# Minibinder design against a GP-PDE domain

A methionine in a surface loop marked this site on a GP-PDE domain-containing protein, sharing it with a tyrosine and several basic residues. The starting minibinder had 92 residues and faced the site with a helix and two strands.

Target sequence: MWEADRQMRKFLNVAHRGASSYAPENTFAAYDKALAMGVNQVELDVHLTRDGHIVVIHDDTVDRTTNANGRVADLKLEELRALDAGNWFGAEYKGESIRSLGETLEHYKGRLHFHIEIKQREIAGGLARRTIDMVRGYGLTDSVTITSFNKAWLEEAAAYDSELPKGWLVPMGNVPWDDSIIEQSKELGLAQICPRANLTTPELVKKIHAEGFVVRCHGLYTEDLMRHAVDVGADGATVNFPDKMAEYLRAKGVSQA

Starting binder: MKVKEAEREIVISIKNFKEGFEDAIDNIVDLMEYEGWEAVSEEFEEFEDEEDDSLTLYFTLHFRKGNKRATAEIVGAESSDEATVRIYIEED

Modelled complex:
């Protein structure tokens, strides 16, 4: 029996916006909760501020996740930092802050792998390029993957840097899956193709693997979809409840990557 | 079974159609979970217009909170760059 034939499967258990089922999304509290669960991979979303800083927030506006209203692009970093980003989730999180990407990377350097989603809808300001510069400036190129739903951000990233791992979060409305997604991903030099879990089959996973890509699912809103992503043979997923994912992986004899 | 009217209707601009539709779904899931609902299942369908190939995307989420169930129907239309979200709440 060859030792290589007994490879232990590894799975990227990625805390979506941090452990966002248990703490306010895209905050240090959510990242700390993931670390406390033994999860060392987080996903976060980035936008540009009015004054050109990169901030960690999902929406184009601050309305849903803070005590204020307004577009992120219309606010300066100092104004965003002054907002309460925790109380909307629970009073125990009052005082959580919107953070810049820079301070997030500095704070968690050496403790987390970051999946940085370029979330800004307007293709402007060089956000992908600036994100790459910041990652390189902190010496974190081995601890970051860049993702987007919008291929245009991946085109900017790939044109600027050929080495940093990149992933395409493939949106719905590409059914049936065709080979053009794989060919475009090759042209961009992507490391990951990221289908929505509900559209992912064992056959699709095998097809993507045959082309040399990591399969990392998105859209895991339910525990059934969480189990599905593992069971179809994907290499990872983003989940709001990474503790439940870790428990399932242990039950299946699958190591966290 | 009686015809039900939605408890809430939300219209969301979804510029960059496919990516915007994904964002709309994420936002509805985030809102419902903040309100204490647990997502339990989902369905997805798409329709392509035979004449102009424009897409309409149908995404349905089912939630539970104690004795209550909720359904969020999210319909995104490429032709209008809008998603309409209808939320129905009922007790078991």
């Amino acid at each position: 029996m060859w030792e290589a034939d007994r490879q232990m499967r590894k799975f990227l258990n990625v805390a979506h916006r941090g452990a966002s089922s248990y703490a306010p999304e895209n905050t240090f509290a959510a990242y700390d909760k993931a670390l406390a669960m033994g999860v060392n991979q987080v996903e976060l979303d980035v936008h540009l501020t009015r004054d050109g800083h990169i901030v960690v927030i999902h929406d184009d506006t601050v309305d849903r996740t803070t005590n204020a209203n307004g577009r992120v692009a219309d606010l300066k970093l100092e104004e965003l930092r002054a907002l309460d980003a925790g109380n909307w989730f629970g009073a125990e999180y009052k005082g959580e802050s919107i953070r810049s990407l820079g301070e997030t990377l500095e704070h968690y350097k050496g403790r987390l792998h970051f999946h940085i989603e370029i979330k800004q809808r307007e293709i402007a300001g060089g956000l992908a390029r600036r994100t790459i510069d910041m990652v390189r400036g902190y010496g974190l190129t081995d601890s970051v993957t860049i993702t987007s739903f919008n291929k245009a951000w991946l085109e900017e990233a790939a044109a600027y840097d050929s080495e940093l791992p990149k992933g395409w979060l493939v949106p719905m409305g590409n059914v049936p899956w065709d080979d053009s997604i794989i060919e475009q991903s090759k042209e961009l030099g992507l490391a990951q193709i990221c289908p929505r879990a509900n559209l992912t089959t064992p056959e699709l996973v095998k097809k993507i693997h045959a082309e040399g890509f990591v399969v990392r699912c998105h859209g895991l809103y339910t525990e059934d979809l969480m189990r599905h992503a593992v069971d179809v043979g994907a290499d990872g997923a983003t989940v709001n409840f990474p503790d439940k994912m870790a428990e399932y992986l242990r039950a299946k004899g699958v190591s966290q990557a | 079974m009686k015809v039900k009217e939605a408890e809430r209707e939300i219209v969301i601009s979804i510029k960059n159609f496919k990516e915007g539709f994904e964002d709309a779904i994420d936002n509805i899931v985030d809102l419902m979970e903040y309100e204490g609902w647990e997502a339990v299942s989902e369905e997805f369908e798409e329709f392509e217009d035979e004449e102009d190939d424009s897409l309409t995307l149908y995404f349905t989420l089912h939630f539970r909170k104690g004795n209550k169930r909720a359904t969020a129907e999210i319909v995104g239309a490429e032709s209008s760059d809008e998603a309409t979200v209808r939320i129905y709440i009922e007790e078991d």

All structures and changes in binding here were predicted, not measured. Each step edited the template, meaning the best design up to that point, and was compared with it. Edited residues always belong to the binder.

## Helix 1 and the methionine loop

Step 1 was E22→L. This helix 1 glutamate lay against target F149, P171 and M172, hydrogen-bonded to the M172 backbone and formed a salt bridge with target R196. Think of E22→L as a large predicted downgrade to binding. The variant could not be placed reliably on the target. Leucine offers hydrophobic surface but can make neither polar interaction, which probably explains the loss.

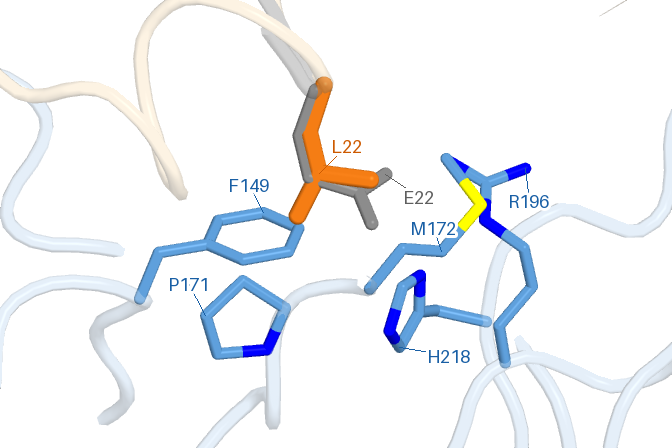
E22→L overlaid on the template's pose near target F149, M172 and R196, with the old side chain gray, the new one orange and target residues blue. Dashes in these pictures mark polar contacts in a single prediction; the discussion ignores those that don't recur across predictions.

Step 2 was E19→R + F59→M. E19, on helix 1, rested against target F149 and N150, while F59, on strand 3, touched target M172 and Y221. With this pair, predicted affinity fell sharply. No dependable binding mode emerged. Arginine may have been repelled by nearby target K119, but the two edits were not separated.

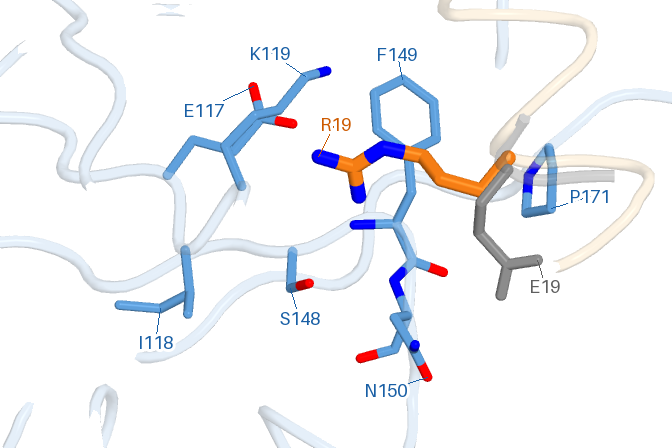
E19→R overlaid on the template's pose near target K119, F149 and N150.

Step 3 was K18→P + E46→N. K18 touched target P171 and G173 and hydrogen-bonded to N174 and the G173 backbone. E46, on strand 2, grazed target G173 and V175. The variant was likely on par with the template in modelled binding, and was not kept. Proline retained the contacts with P171 and G173 without the hydrogen bonds, and asparagine only brushed V175. The lysine's bonds seemed dispensable, though a new salt bridge from binder E42 to target R196 may have compensated.

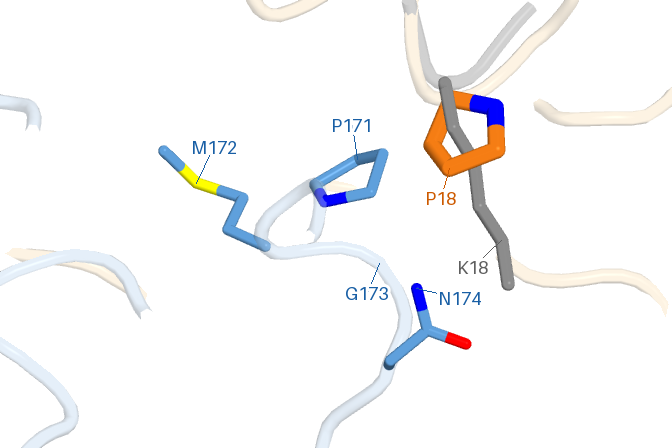
K18→P beside target P171, G173 and N174.

## The strands and the far end of the helix

Step 4 was L61→Q, at a strand 3 leucine that only skimmed target Y221. Checked computationally, it looked like a major binder downgrade. Its position on the target became uncertain. So faint a contact hardly explains this; the leucine may instead have supported the binder's own hydrophobic core.

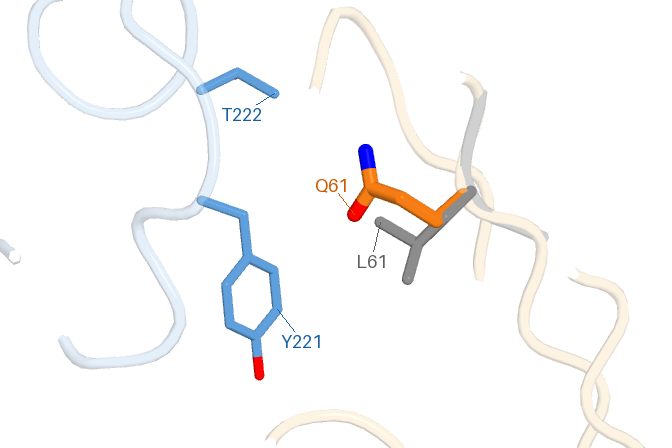
L61→Q overlaid on the template's pose near target Y221 and T222.

Step 5 was E42→G + L57→E. E42, on strand 2, hydrogen-bonded to target N198 and touched N198 and L225. L57, on strand 3, lay at the fringe of target M172 and G173. Think of the pair as a severe downgrade to expected binding. No trustworthy complex was obtained. Glycine removes the hydrogen-bonding side chain and tends to destabilize strands, while glutamate puts charge in a hydrophobic spot. Either could have been responsible.

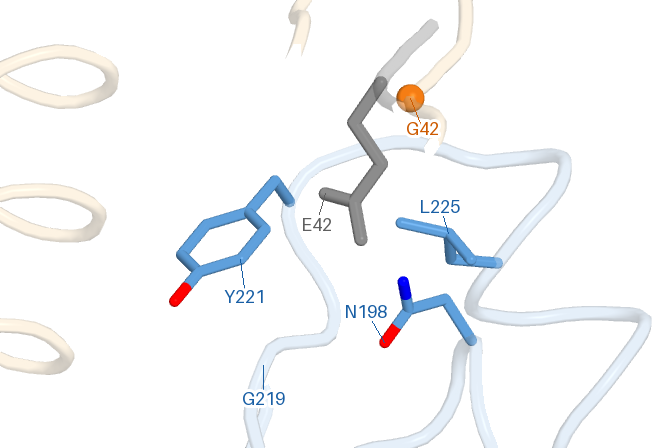
E42→G near target N198, Y221 and L225.

Step 6 was Y34→H. This helix 1 tyrosine leaned on target W88 and F89 and hydrogen-bonded to the W88 backbone. Through this edit, computed affinity rose, and the variant became the template. Histidine preserved all those interactions, and binder D23 settled against target R121, although binder E22 and E42 each lost some packing. The smaller ring may have let the helix sit more comfortably, but the contacts gave no clear explanation.

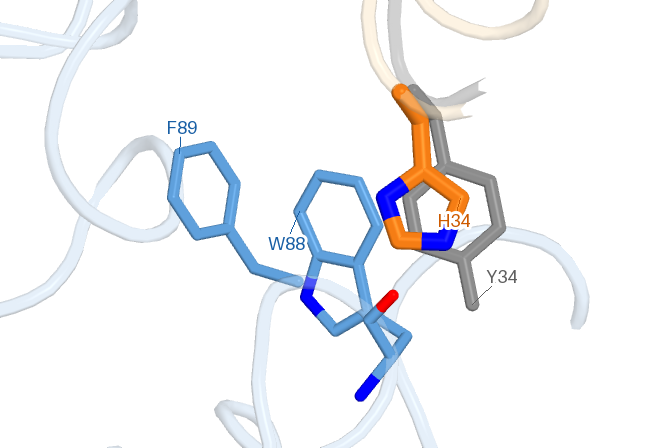
Y34→H beside target W88 and F89.

## The basic residues and their neighbors

Step 7 was E22→Q + E42→D. In the new template, both glutamates formed salt bridges with target R196, alongside their hydrogen bonds to the M172 backbone and N198, respectively. The prediction was a much poorer binder than the template. Glutamine shifted to hydrogen-bond with target Y221, and aspartate held only N198. Both bridges were gone, as was one from binder D30 to target R64. Neutralizing one acid and shortening the other plausibly left R196 without the partners it needed.

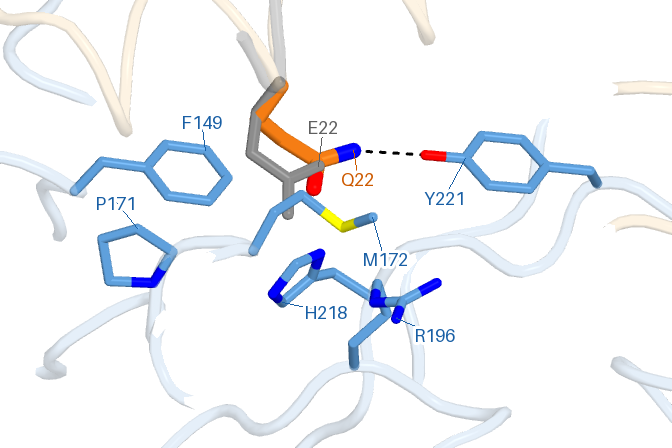
E22→Q among target F149, M172, R196, H218 and Y221.

Step 8 was F44→R, at a strand 2 phenylalanine that covered target M172 and L199. Checked in silico, it looked like a steep drop in binding. Arginine reached L199 but no longer M172, which binder L57 now touched. A flexible, charged side chain was probably a poor substitute for a ring over this greasy patch.

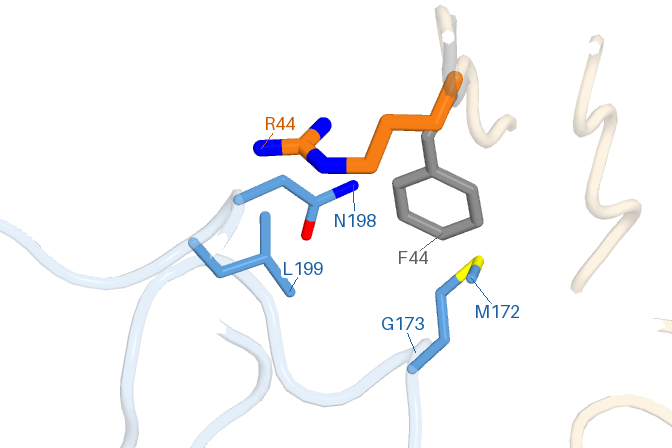
F44→R near target M172, N198 and L199.

Step 9 was D23→N + N27→Y, both on helix 1. D23 formed salt bridges with target K119 and R121, while N27 made glancing contact with target H58, D59 and R64. Think of these edits as neutral for predicted binding; the template stayed. N23 hydrogen-bonded to K119, and Y27 found no lasting partner. Those salt bridges appeared replaceable, perhaps helped by a new hydrogen bond from binder E19 to target N150.

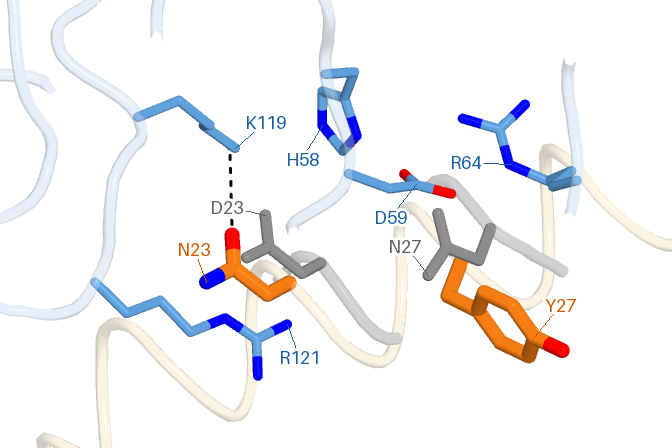
D23→N + N27→Y near target H58, D59, R64, K119 and R121.

Step 10 was E22→V + L61→Y. E22 still linked target R196 to the M172 backbone, and L61 just reached target Y221. With these edits, modelled affinity plunged. The binder had no well-defined placement. Valine, like leucine earlier, could not reproduce the glutamate's polar bonds, and tyrosine may have crowded the binder's core. Their separate costs remained unknown.

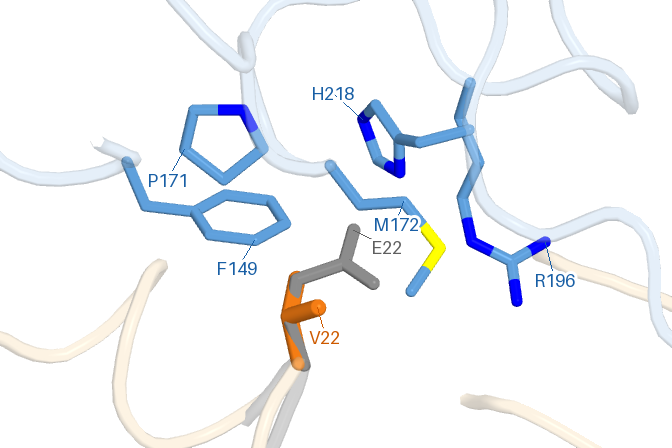
E22→V overlaid on the template's pose near target F149, M172 and R196.

## The tyrosine patch and the edges

Step 11 was I25→V + F59→V. I25, on helix 1, touched target M172 and Y221, and F59 now touched M172 and R196. This was likely a better binder than the template by prediction, and it replaced it. V25 kept Y221 and V59 kept M172, while binder E22 drew against target R196 and binder D26 against Y221. Trimming bulk while staying hydrophobic may have allowed a closer fit, though neither edit could be credited alone.

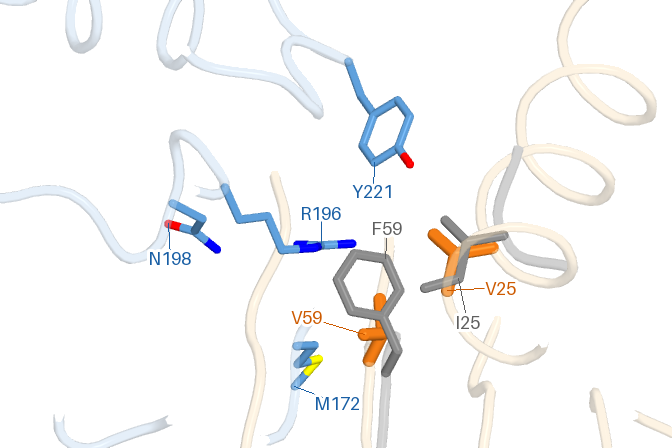
I25→V + F59→V near target M172, R196 and Y221.

Step 12 was V25→A + L61→K. V25 rested on target Y221, which L61 touched only lightly. Checked computationally, the pair looked like a heavy loss for binding. The complex could not be modelled with confidence. Alanine may have been too small to cover the tyrosine, but lysine alone could account for the result, since every replacement of L61 had accompanied a large decline.

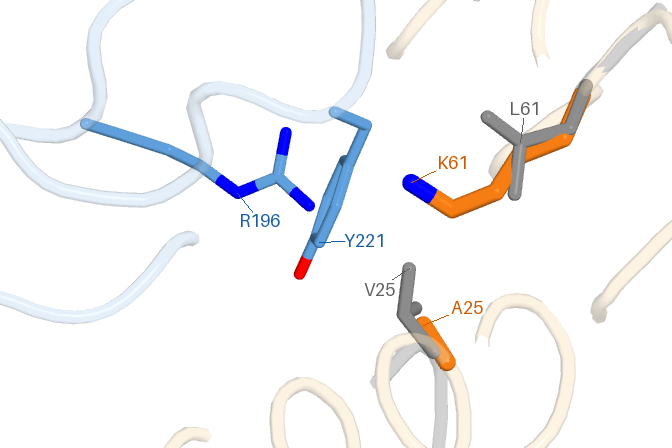
V25→A + L61→K overlaid on the template's pose near target R196 and Y221.

Step 13 was S13→V, at a strand 1 serine with no persistent target contact. Think of S13→V as a large downgrade to computed binding. Valine did not touch the target either. Binder K18 lost its hold on target P171 and G173, and binder D30 moved near the like-charged target D59. The effect was presumably indirect, and the contacts did not reveal its origin.

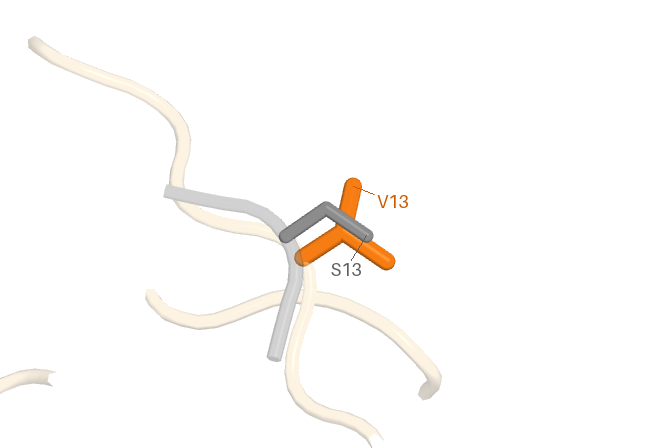
S13→V, with no target residue close enough to draw.

Step 14 was E33→S + E46→F. E33, on helix 1, brushed target Y221 and N240. E46 by now touched target G173 and V175 and hydrogen-bonded to the G173 backbone. Through these edits, predicted affinity increased, and both were carried forward. S33 made no steady contact, while F46 lay across target V175 and P176. A ring suits that nonpolar stretch and may have offered what asparagine had not, although the serine could also have contributed.

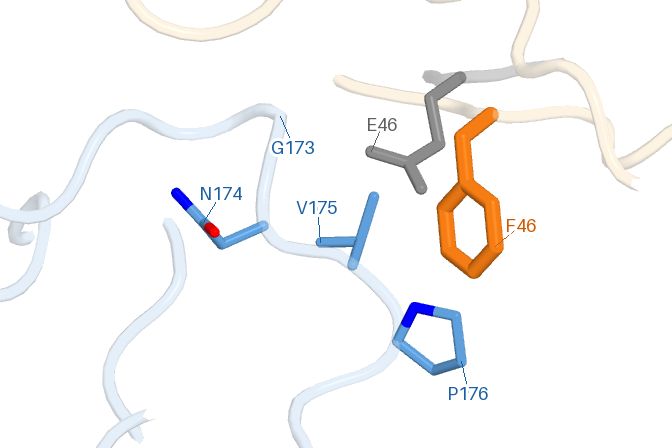
E46→F beside target G173, V175 and P176.

Step 15 was H34→D. In this template the histidine nestled against target R64 and W88 and hydrogen-bonded to the R64 backbone. The forecast was a far poorer binder than the template. No convincing binding mode remained. Despite the nearby arginine, aspartate probably could not replace the ring surface that both tyrosine and histidine had presented to W88.

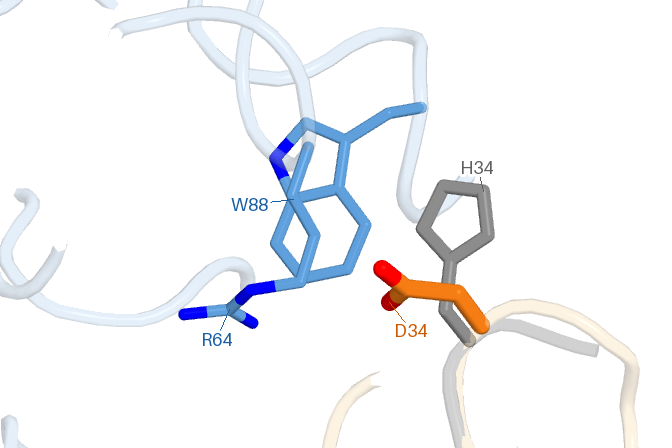
H34→D overlaid on the template's pose near target R64 and W88.

## The interface as a whole

The best design came from step 14 and carried I25→V + E33→S + Y34→H + E46→F + F59→V. It was predicted to bind far better than the starting design, with a confidently modelled interface.

Final binder: MKVKEAEREIVISIKNFKEGFEDAVDNIVDLMSHEGWEAVSEEFEFFEDEEDDSLTLYVTLHFRKGNKRATAEIVGAESSDEATVRIYIEED

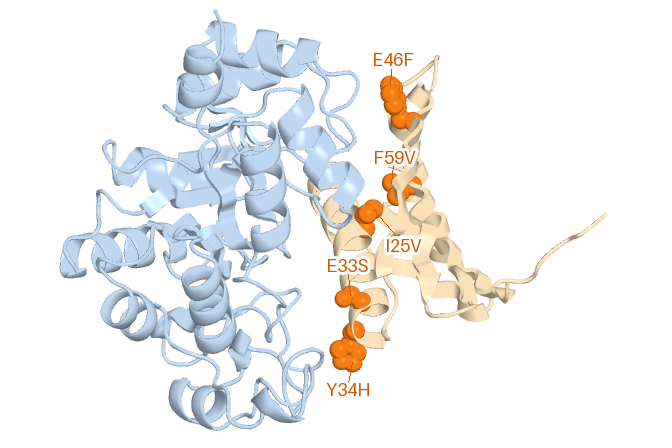
The final complex, with the target pale blue, the binder pale orange and side chains that differ from the start as orange spheres.

The predictions favored hydrophobic cover for target M172, supplied by binder F21, V25, F44 and V59, with valines at 25 and 59 preferred as a pair over the bulkier originals. They also favored acids around target R196, above all binder E22, which bonded to the M172 backbone too. Binder D26 and E42 joined it in the final model, and binder D30 paired with target R17 and R64, though it was never edited.

At the edges, the predictions favored a compact ring at binder position 34 against target W88 and, less certainly, an aromatic at 46 over target V175 and P176. Binder K18 and D23 appeared tolerant of change. The things to avoid were removing the acid at 22, putting charge at 34 or 44, and replacing L61 or S13, which both seemed to matter despite little or no direct contact with the target.